The target is a DUF3558 domain-containing protein from Microbacteriaceae.

Target sequence: MRRKTSWAAAASLPLVLLVSACTASPGVDPGSVTGVPEPWRTTTAEGWPSSAGHQSGTPVMSRGKCLLADSPPEILDETGTFTDSGWGPFGDDASGYRYICSLWKPDAYAGELQLIQAASAEAVATTVEQFRTQKSSRVQENTVTEVTSGKLDLWVLTRWYPTNPQGRYQALYHDEDSDTIVTLEINSLDEKQFATLTPQDVADALVGMMAQAS

Starting minibinder: GLTKEEKKEIIELLLKEAEKAIKVTEKYKDEDPKFYFLYRVLLQARKLLKEWKEAGYVEEEKLEELVEVVKDRAEQIQSLQRHYGLEVTDFKV

Modelled complex:
């Protein structure tokens, strides 16, 4: 009888180590991504109502782990951070919300990964149309480009402020027939770093993060 | 076009609003990277505004661009405040 307990304990230890090694593998190939990964949708859906106290006026600038991805995007090399900024409202409808993870590489980039659960298909359409139609002014350069990354089509904003130099890239992806929108925003204070990025790079970074979570 | 006095009034407005924005972002600059970036950009905008004020001259196009920049940064501050459930600051740009 005592031999059964000792044998089970010894056998389980090697299996735990093997399982841990297998779980270190990355997600899927970015080229195989077909939409917003289910863990992202499930995580934000389960989090929003239970985090209502997050909105109670106590400043909660959590630096916990991002719930959307295990690793920072490749743009933020290993010295950057990728942390939880929590849930917040989206639009005027109480049923619309968003979840944000902050991207930070000091003195180079600041940005966010955002997942929006819009209140309706009309809210999605309005959001996407407002994003797509952003135009240049005589004081601000805006370009919105449709970009393909693997199987996905994305919209990418490129924005530049010449007088107080700052650049922004923002990729937007939305699944057909879904109330879910995802965005990746990268702000550069350095013209040189801004100029080394392209719309394709930011679209690929967003799809890469989706692939890691798939 | 804008007169010299109108430009001066706009510079003074932007300085007042940039100072307000700097104070808000400074409060959170060590806790949130977007507040940190906004703080740094606003310090640069304030420096430029002070230089224009002392020079007594600015190209109208450059002034108009900085109005849009300060407005955009104020809107970003308000968006962060709404996201965190903070009291939303009123800006007059």
């Amino acid at each position: 009888m005592r031999r059964k307990t000792s044998w089970a304990a010894a056998a389980s230890l090697p299996l735990v180590l093997l399982v841990s090694a297998c779980t270190a593998s990355p997600g899927v190939d970015p080229g195989s991504v077909t939409g917003v990964p289910e863990p992202w949708r499930t995580t934000t859906a389960e989090g929003w109502p239970s985090s209502a106290g997050h909105q109670s006026g106590t400043p909660v600038m959590s630096r916990g782990k991002c719930l959307l991805a295990d690793s920072p995007p490749e743009i933020l090399d290993e010295t950057g951070t990728f942390t939880d900024s929590g849930w917040g409202p989206f639009g005027d409808d109480a049923s619309g919300y968003r979840y944000i993870c902050s991207l930070w590489k000091p003195d180079a980039y600041a940005g966010e990964l955002q997942l929006i659960q819009a209140a309706s298909a009309e809210a999605v359409a309005t959001t996407v149309e407002q994003f797509r139609t952003q135009k240049s002014s005589r004081v601000q350069e805006n370009t919105v480009t449709e970009v393909t990354s693997g199987k996905l089509d994305l919209w990418v904003l490129t924005r530049w402020y010449p007088t107080n130099p700052q650049g922004r890239y923002q990729a937007l992806y939305h699944d057909e027939d879904s109330d879910t929108i995802v965005t990746l925003e990268i702000n550069s204070l350095d013209e040189k770093q801004f100029a080394t990025l392209t719309p394709q790079d930011v679209a690929d970074a967003l799809v890469g993060m989706m692939a890691q979570a798939s | 076009g804008l007169t010299k006095e109108e430009k001066k009034e706009i510079i003074e407005l932007l300085l007042k609003e940039a100072e307000k924005a700097i104070k808000v972002t400074e409060k959170y600059k060590d806790e949130d990277p977007k507040f940190y970036f906004l703080y740094r950009v606003l310090l640069q905008a304030r420096k430029l505004l002070k230089e224009w004020k002392e020079a007594g001259y600015v190209e109208e196009e450059k002034l108009e661009e900085l109005v849009e920049v300060v407005k955009d940064r104020a809107e970003q501050i308000q968006s962060l405040q709404r996201h965190y459930g903070l009291e939303v600051t009123d800006f007059k740009v």

All structures and binding outcomes described here are computed predictions, not measurements.

## F37L

F37, on the binder's second helix, rests against target A110 and L189. If we swap in F37L, does the binder hold on any differently? Yes, it is predicted to lose much of its hold, so the starting design remains the incumbent. The variant has no reliable bound position, which suggests that leucine cannot replace the broad aromatic ring here.

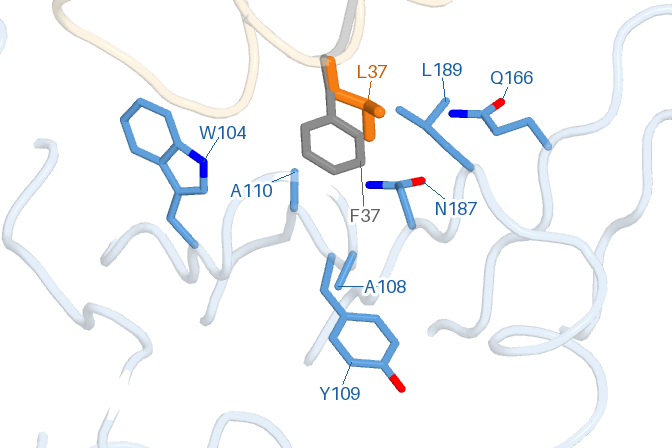
F37L laid onto the earlier pose, with the old side chain gray, the new one orange and target residues, including A110 and L189, blue. Only one of the repeated predictions is pictured each time, with dashes for its possible hydrogen bonds; a bond that most other predictions lack is treated as absent in the text.

## V69W

V69, on the binder's third helix, touches target N164. If we introduce V69W, does binding go down? No, predicted binding goes up, and this variant becomes the incumbent. Tryptophan reaches target V139, Y161 and N164 and hydrogen-bonds to Q166, while binder L48 meets target T163. The wider contact probably explains the gain.

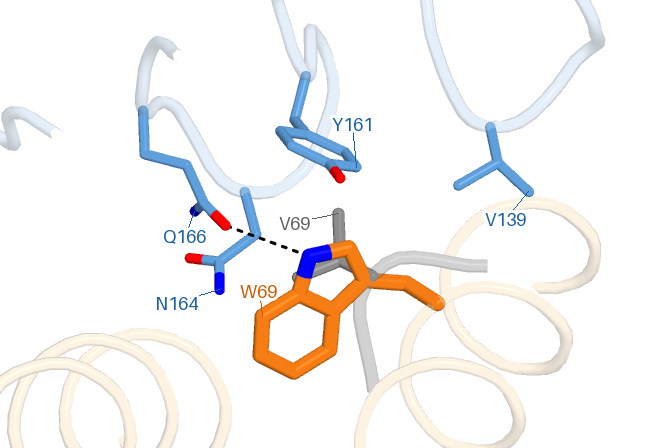
V69W beside target V139, Y161, N164 and Q166.

## E64A

The binder's third-helix E64 forms a salt bridge with target R138. Would you expect E64A to help engagement? No, modelled engagement seems unaffected, and the incumbent stays. Alanine still touches R138, so the charge pairing appears to add little.

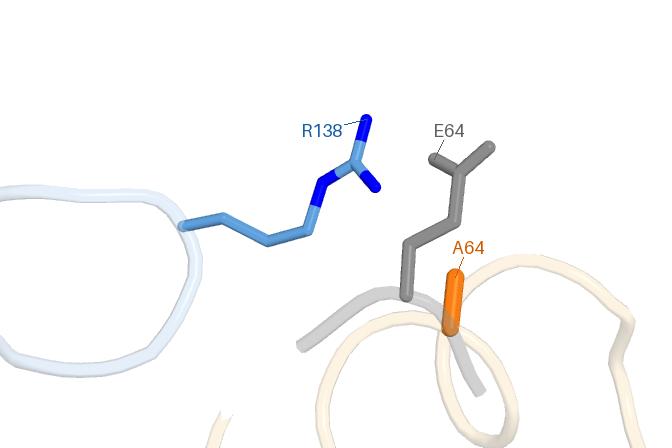
E64A next to target R138.

## R40K and W69V

The binder's second-helix R40 touches target L189 and hydrogen-bonds to the P106 backbone, while binder W69 covers the patch around target Y161. True or false: R40K with W69V changes binding very little. False; predicted binding improves, and both edits carry forward.

K40 keeps L189 and forms a salt bridge with target D107, and V69 touches target Y161 and N164. This incumbent differs from the start only by R40K, so lysine earns the credit over that design. Why is less clear, since arginine also reaches D107 in the starting model.

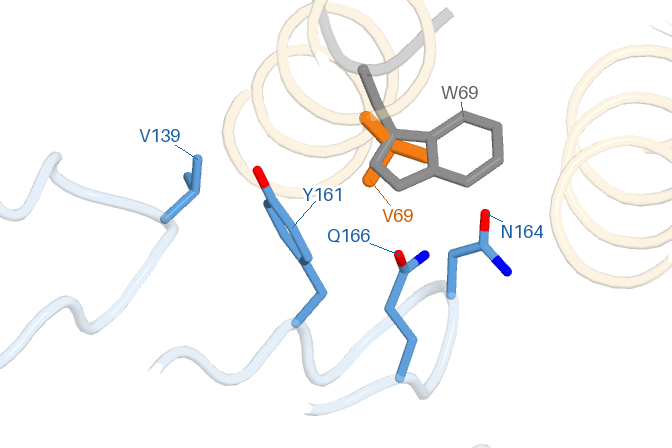
W69V beside target V139, Y161, N164 and Q166.

## E65A

The binder's third-helix E65 nestles against target V139 and Y161 through T163, hydrogen-bonding to the T163 side chain and the T163 and N164 backbone. Does E65A improve complementarity? No, predicted binding worsens sharply, and the edit is dropped. Alanine touches only target R138, and several other binder contacts with the T163 loop vanish. Glutamate's hydrogen bonds likely anchor the binder to that loop.

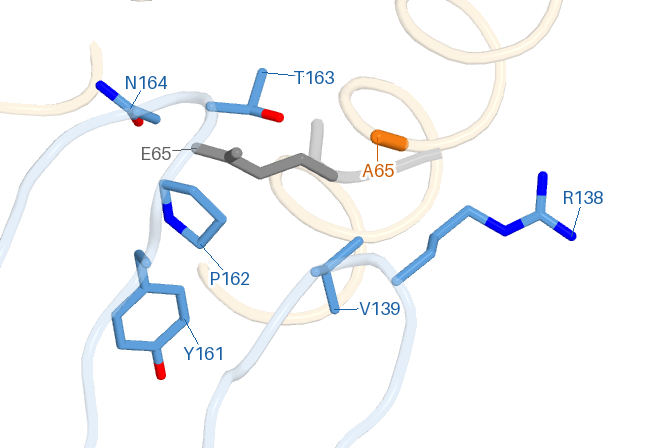
E65A with target R138, V139 and Y161 through N164.

## Y28Q and E68Q

The binder's first-helix Y28 leans on target M61, while its third-helix E68 touches target V139 and hydrogen-bonds to S137 and Q140. What do Y28Q and E68Q do to affinity? They lower it in the prediction, so neither is kept. Q28 has no lasting contact, and Q68 retains only V139. Either the lost packing or the lost hydrogen bonds could be responsible.

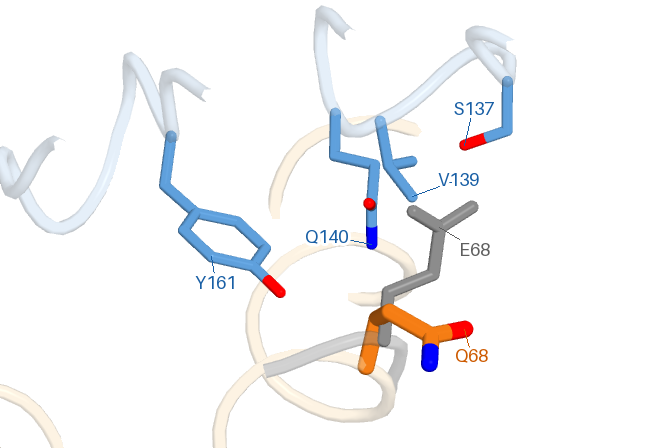
E68Q near target S137, V139, Q140 and Y161.

## A45H and Y84F

The binder's second-helix A45 grazes target N164, and its third-helix Y84 lies against target P59, V60 and M61. With A45H and Y84F, does the binder hold on any differently? Yes, its predicted hold weakens, and the incumbent stands. H45 settles against N164 and F84 against target M61 and S85, but binder V41 and L48 lose contacts along the N164 loop. Histidine may crowd that loop, though the edits cannot be separated.

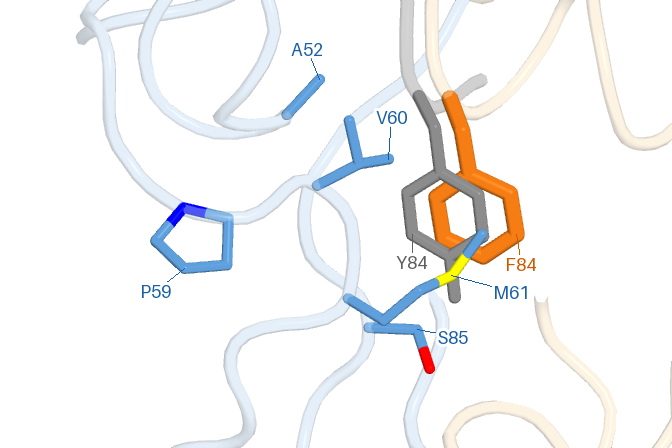
Y84F with target P59, V60, M61 and S85.

## D32S and Y84K

Binder loop residue D32 brushes target M61 and S85, near where binder Y84 covers target P59 through M61. If we introduce D32S and Y84K, does binding go down? Yes, computed binding drops steeply, and both are discarded. S32 makes no consistent contact, binder K84 pairs with target D84, and the whole binder shifts. The new salt bridge apparently cannot offset packing lost here and around target T163.

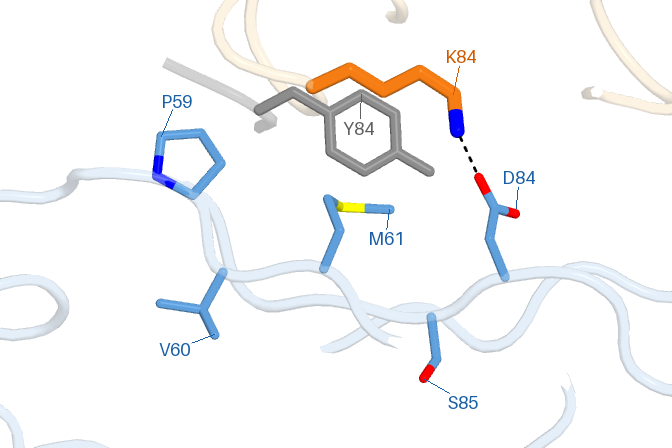
Binder Y84K with target P59, V60, M61, D84 and S85.

## H83I

The binder's third-helix H83 hydrogen-bonds to the backbone of target S85 and G86 and lies against W87, G88, R98 and I100. Would you expect H83I to help engagement? No, it is predicted to hinder it badly, so histidine stays. Isoleucine only skims target V60, G88 and R98. These strands seem to need a side chain that can hydrogen-bond as well as pack.

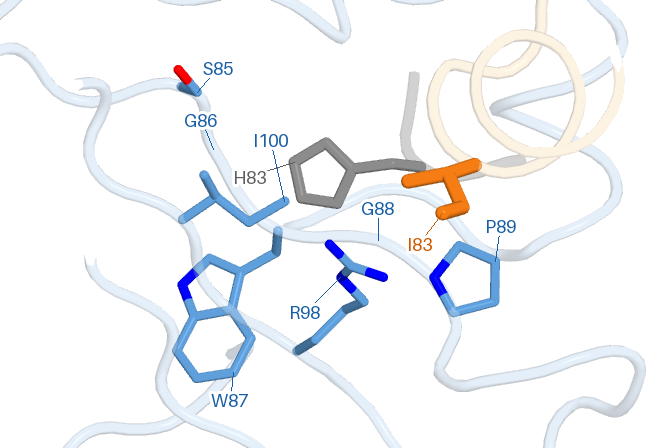
H83I against target S85 through P89, R98 and I100.

## A45M and R73Q

Binder A45 lightly contacts target N164. On the binder's third helix, R73 hydrogen-bonds to target Q166 but sits near the similarly charged R168. True or false: A45M with R73Q changes binding very little. False; modelled binding improves, giving a new incumbent.

M45 still only grazes N164, and Q73 has no stable partner. Binder F37 gains contact with target Q166, and binder Q44 bonds to the backbone of target P165. Relief of charge repulsion is plausible, although binder K34 now approaches R168 and neither edit is tested alone.

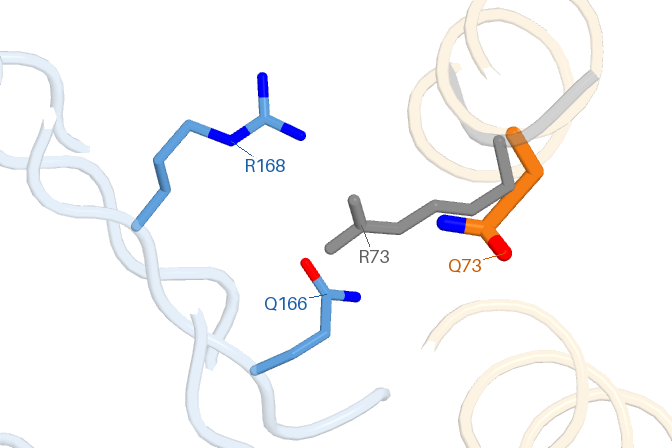
R73Q near target Q166 and R168.

## D32T and G85H

In the binder's loops, D32 now rests on target M61, and G85 skims target H54 and G57. Do D32T and G85H improve complementarity? No, predicted binding is essentially unchanged, and neither is adopted. H85 meets target P89, but T32 eases away from M61 and binder L86 loses target G57. These small shifts may cancel.

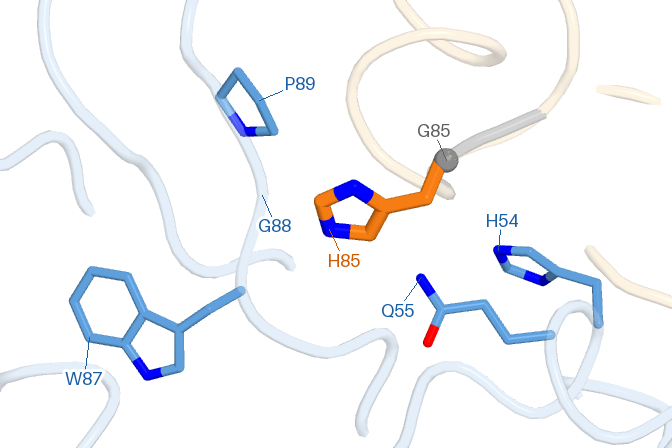
G85H with target H54, Q55 and W87 through P89.

## D30Q and H83T

Binder loop residue D30 has no regular partner, while binder H83 bonds to the backbone of target S85 and G86. What do D30Q and H83T do to affinity? They leave predicted affinity about level, and the incumbent remains.

T83 touches target W87 and G88 and hydrogen-bonds to R98 and the P89 backbone. Q30's backbone bonds to target R63. Threonine may manage where isoleucine cannot because it supplies replacement hydrogen bonds, though D30Q could also compensate.

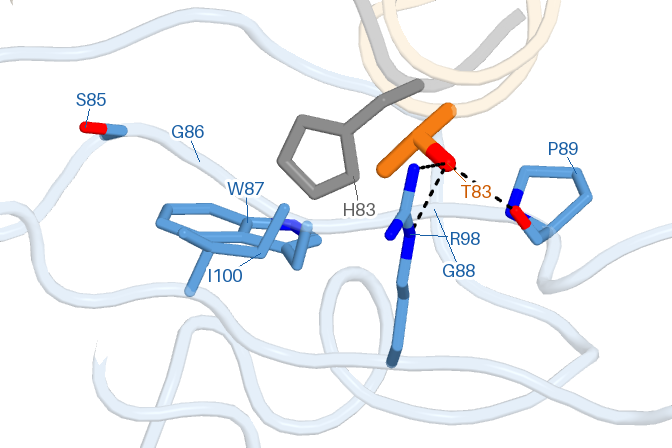
H83T against target S85 through P89, R98 and I100.

## Q76N

The binder's third-helix Q76 hydrogen-bonds to target R168. If we swap in Q76N, does the binder hold on any differently? Yes, its computed hold is far weaker, so glutamine stays. Asparagine has the same amide on a chain one carbon shorter and makes no persistent contact. It probably cannot reach R168.

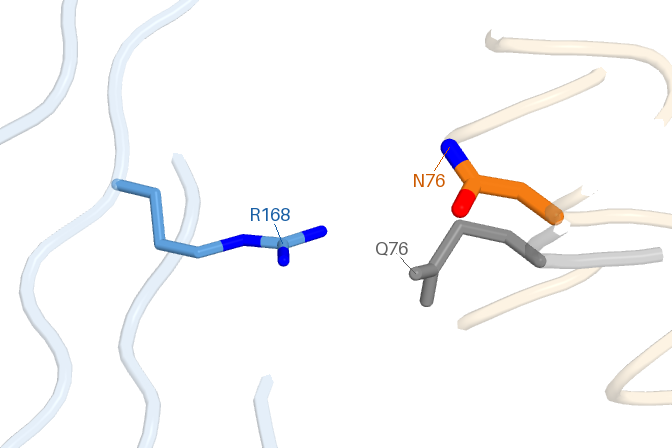
Q76N with target R168.

## E31N and L86I

In the binder's loops, E31 touches target M61, and L86 touches target G57 and P59. If we introduce E31N and L86I, does binding go down? No, it holds steady in the model, and the incumbent is retained. N31 keeps M61 and I86 keeps P59, suggesting that the charge at 31 and the G57 contact matter little.

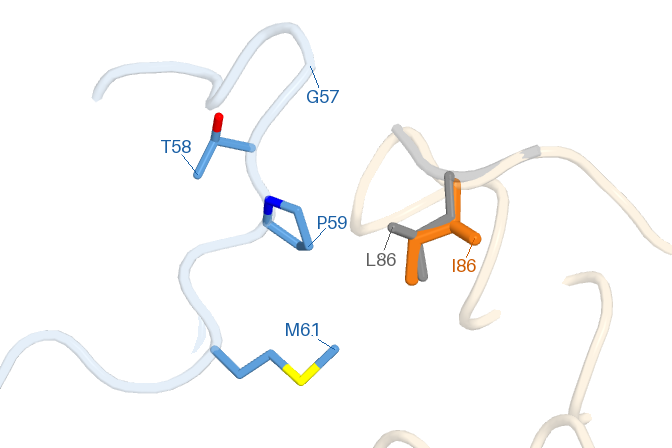
L86I near target G57, T58, P59 and M61.

## K34M and Y84H

The binder's second-helix K34 forms salt bridges with target E112 and E185, close to R168. Binder Y84 now touches target P59 and hydrogen-bonds to S85. Would you expect K34M with Y84H to help engagement? No, predicted engagement hardly moves, and neither carries forward.

M34 lies against target A110 through E112, while H84 makes only glancing contacts. New packing and less repulsion from R168 may offset the lost salt bridges.

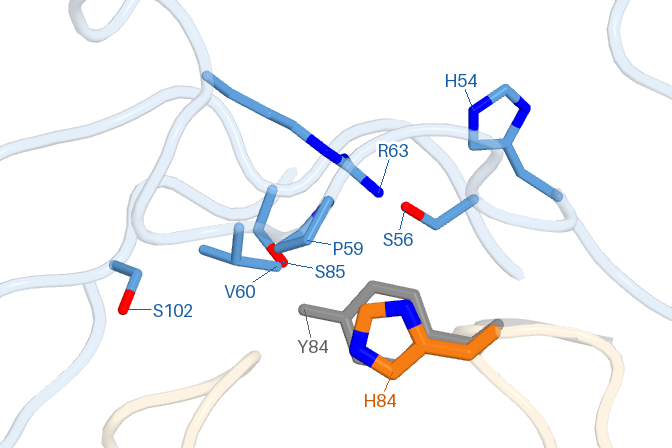
Y84H with target H54, P59, V60, R63 and S85.

## V41F and D72E

The binder's second-helix V41 touches target Q166 and bonds through its backbone to N164. Its third-helix D72 forms a salt bridge with target R159. True or false: V41F with D72E changes binding very little. False; predicted binding deteriorates greatly, and both are dropped.

Both positions keep their partners, with F41 adding target Y161 and E72 bonding to target Q140 and Y161. However, binder E65 loses its Y161 contact and its bond to the N164 backbone. One or both larger side chains may be displacing this anchor.

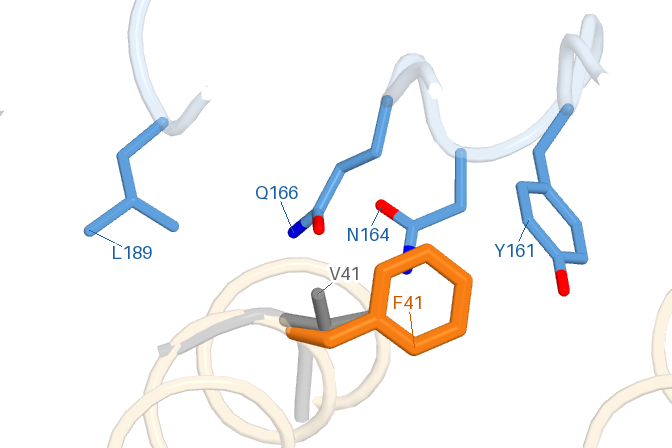
V41F beside target Y161, N164, Q166 and L189.

## P33S and R82M

The binder's second-helix P33 sits against target S102 through W104, and its third-helix R82 brushes target P89 and G91. Do P33S and R82M improve complementarity? No, modelled binding stays about the same, and the incumbent stands. S33 keeps W104 and bonds to the target's L103 backbone, perhaps making up for lost packing. M82 only grazes P89.

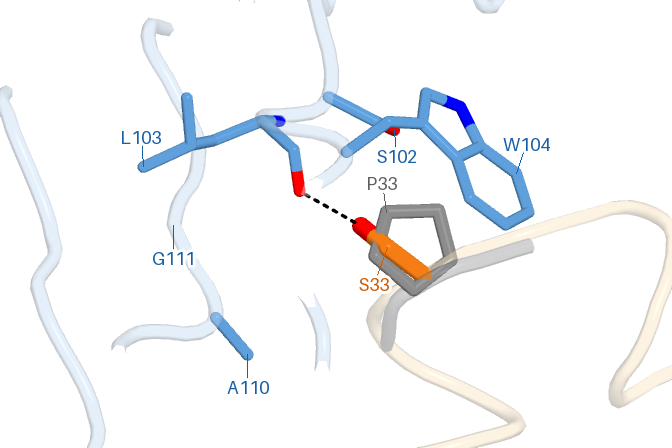
P33S with target S102 through W104, A110 and G111.

## What the predictions favor

The best design carries R40K, A45M and R73Q, and its predicted binding is far better than that of the start.

Final sequence: GLTKEEKKEIIELLLKEAEKAIKVTEKYKDEDPKFYFLYKVLLQMRKLLKEWKEAGYVEEEKLEELVEVVKDQAEQIQSLQRHYGLEVTDFKV

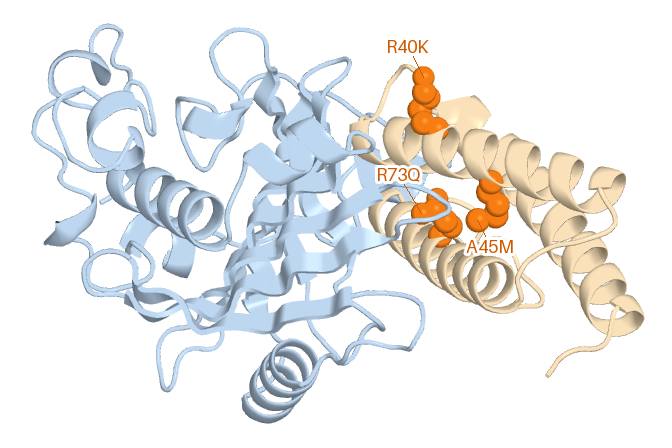
The final complex, with the target pale blue, the binder pale orange and side chains that differ from the start as orange spheres.

The predictions favor an interface carried by the binder's second and third helices. They call for an aromatic ring at 37 against target A110 and L189, glutamate at 65 to bond with the target's T163 loop, and glutamine's reach at 76 for target R168. Binder position 83 appears to need both packing and hydrogen bonding. Lysine is preferred to arginine at 40, and neutral Q73 is favored together with M45.

The binder's E64 salt bridge looks dispensable, and several loop edits are tolerated. The models argue against shortening binder residues 37, 65 or 76, placing isoleucine at 83, or enlarging 41 and 72 together. They also disfavor the pairs Y28Q with E68Q, A45H with Y84F, and D32S with Y84K. Extra contacts seem a poor trade when they disturb the binder's fit along target Y161 through Q166.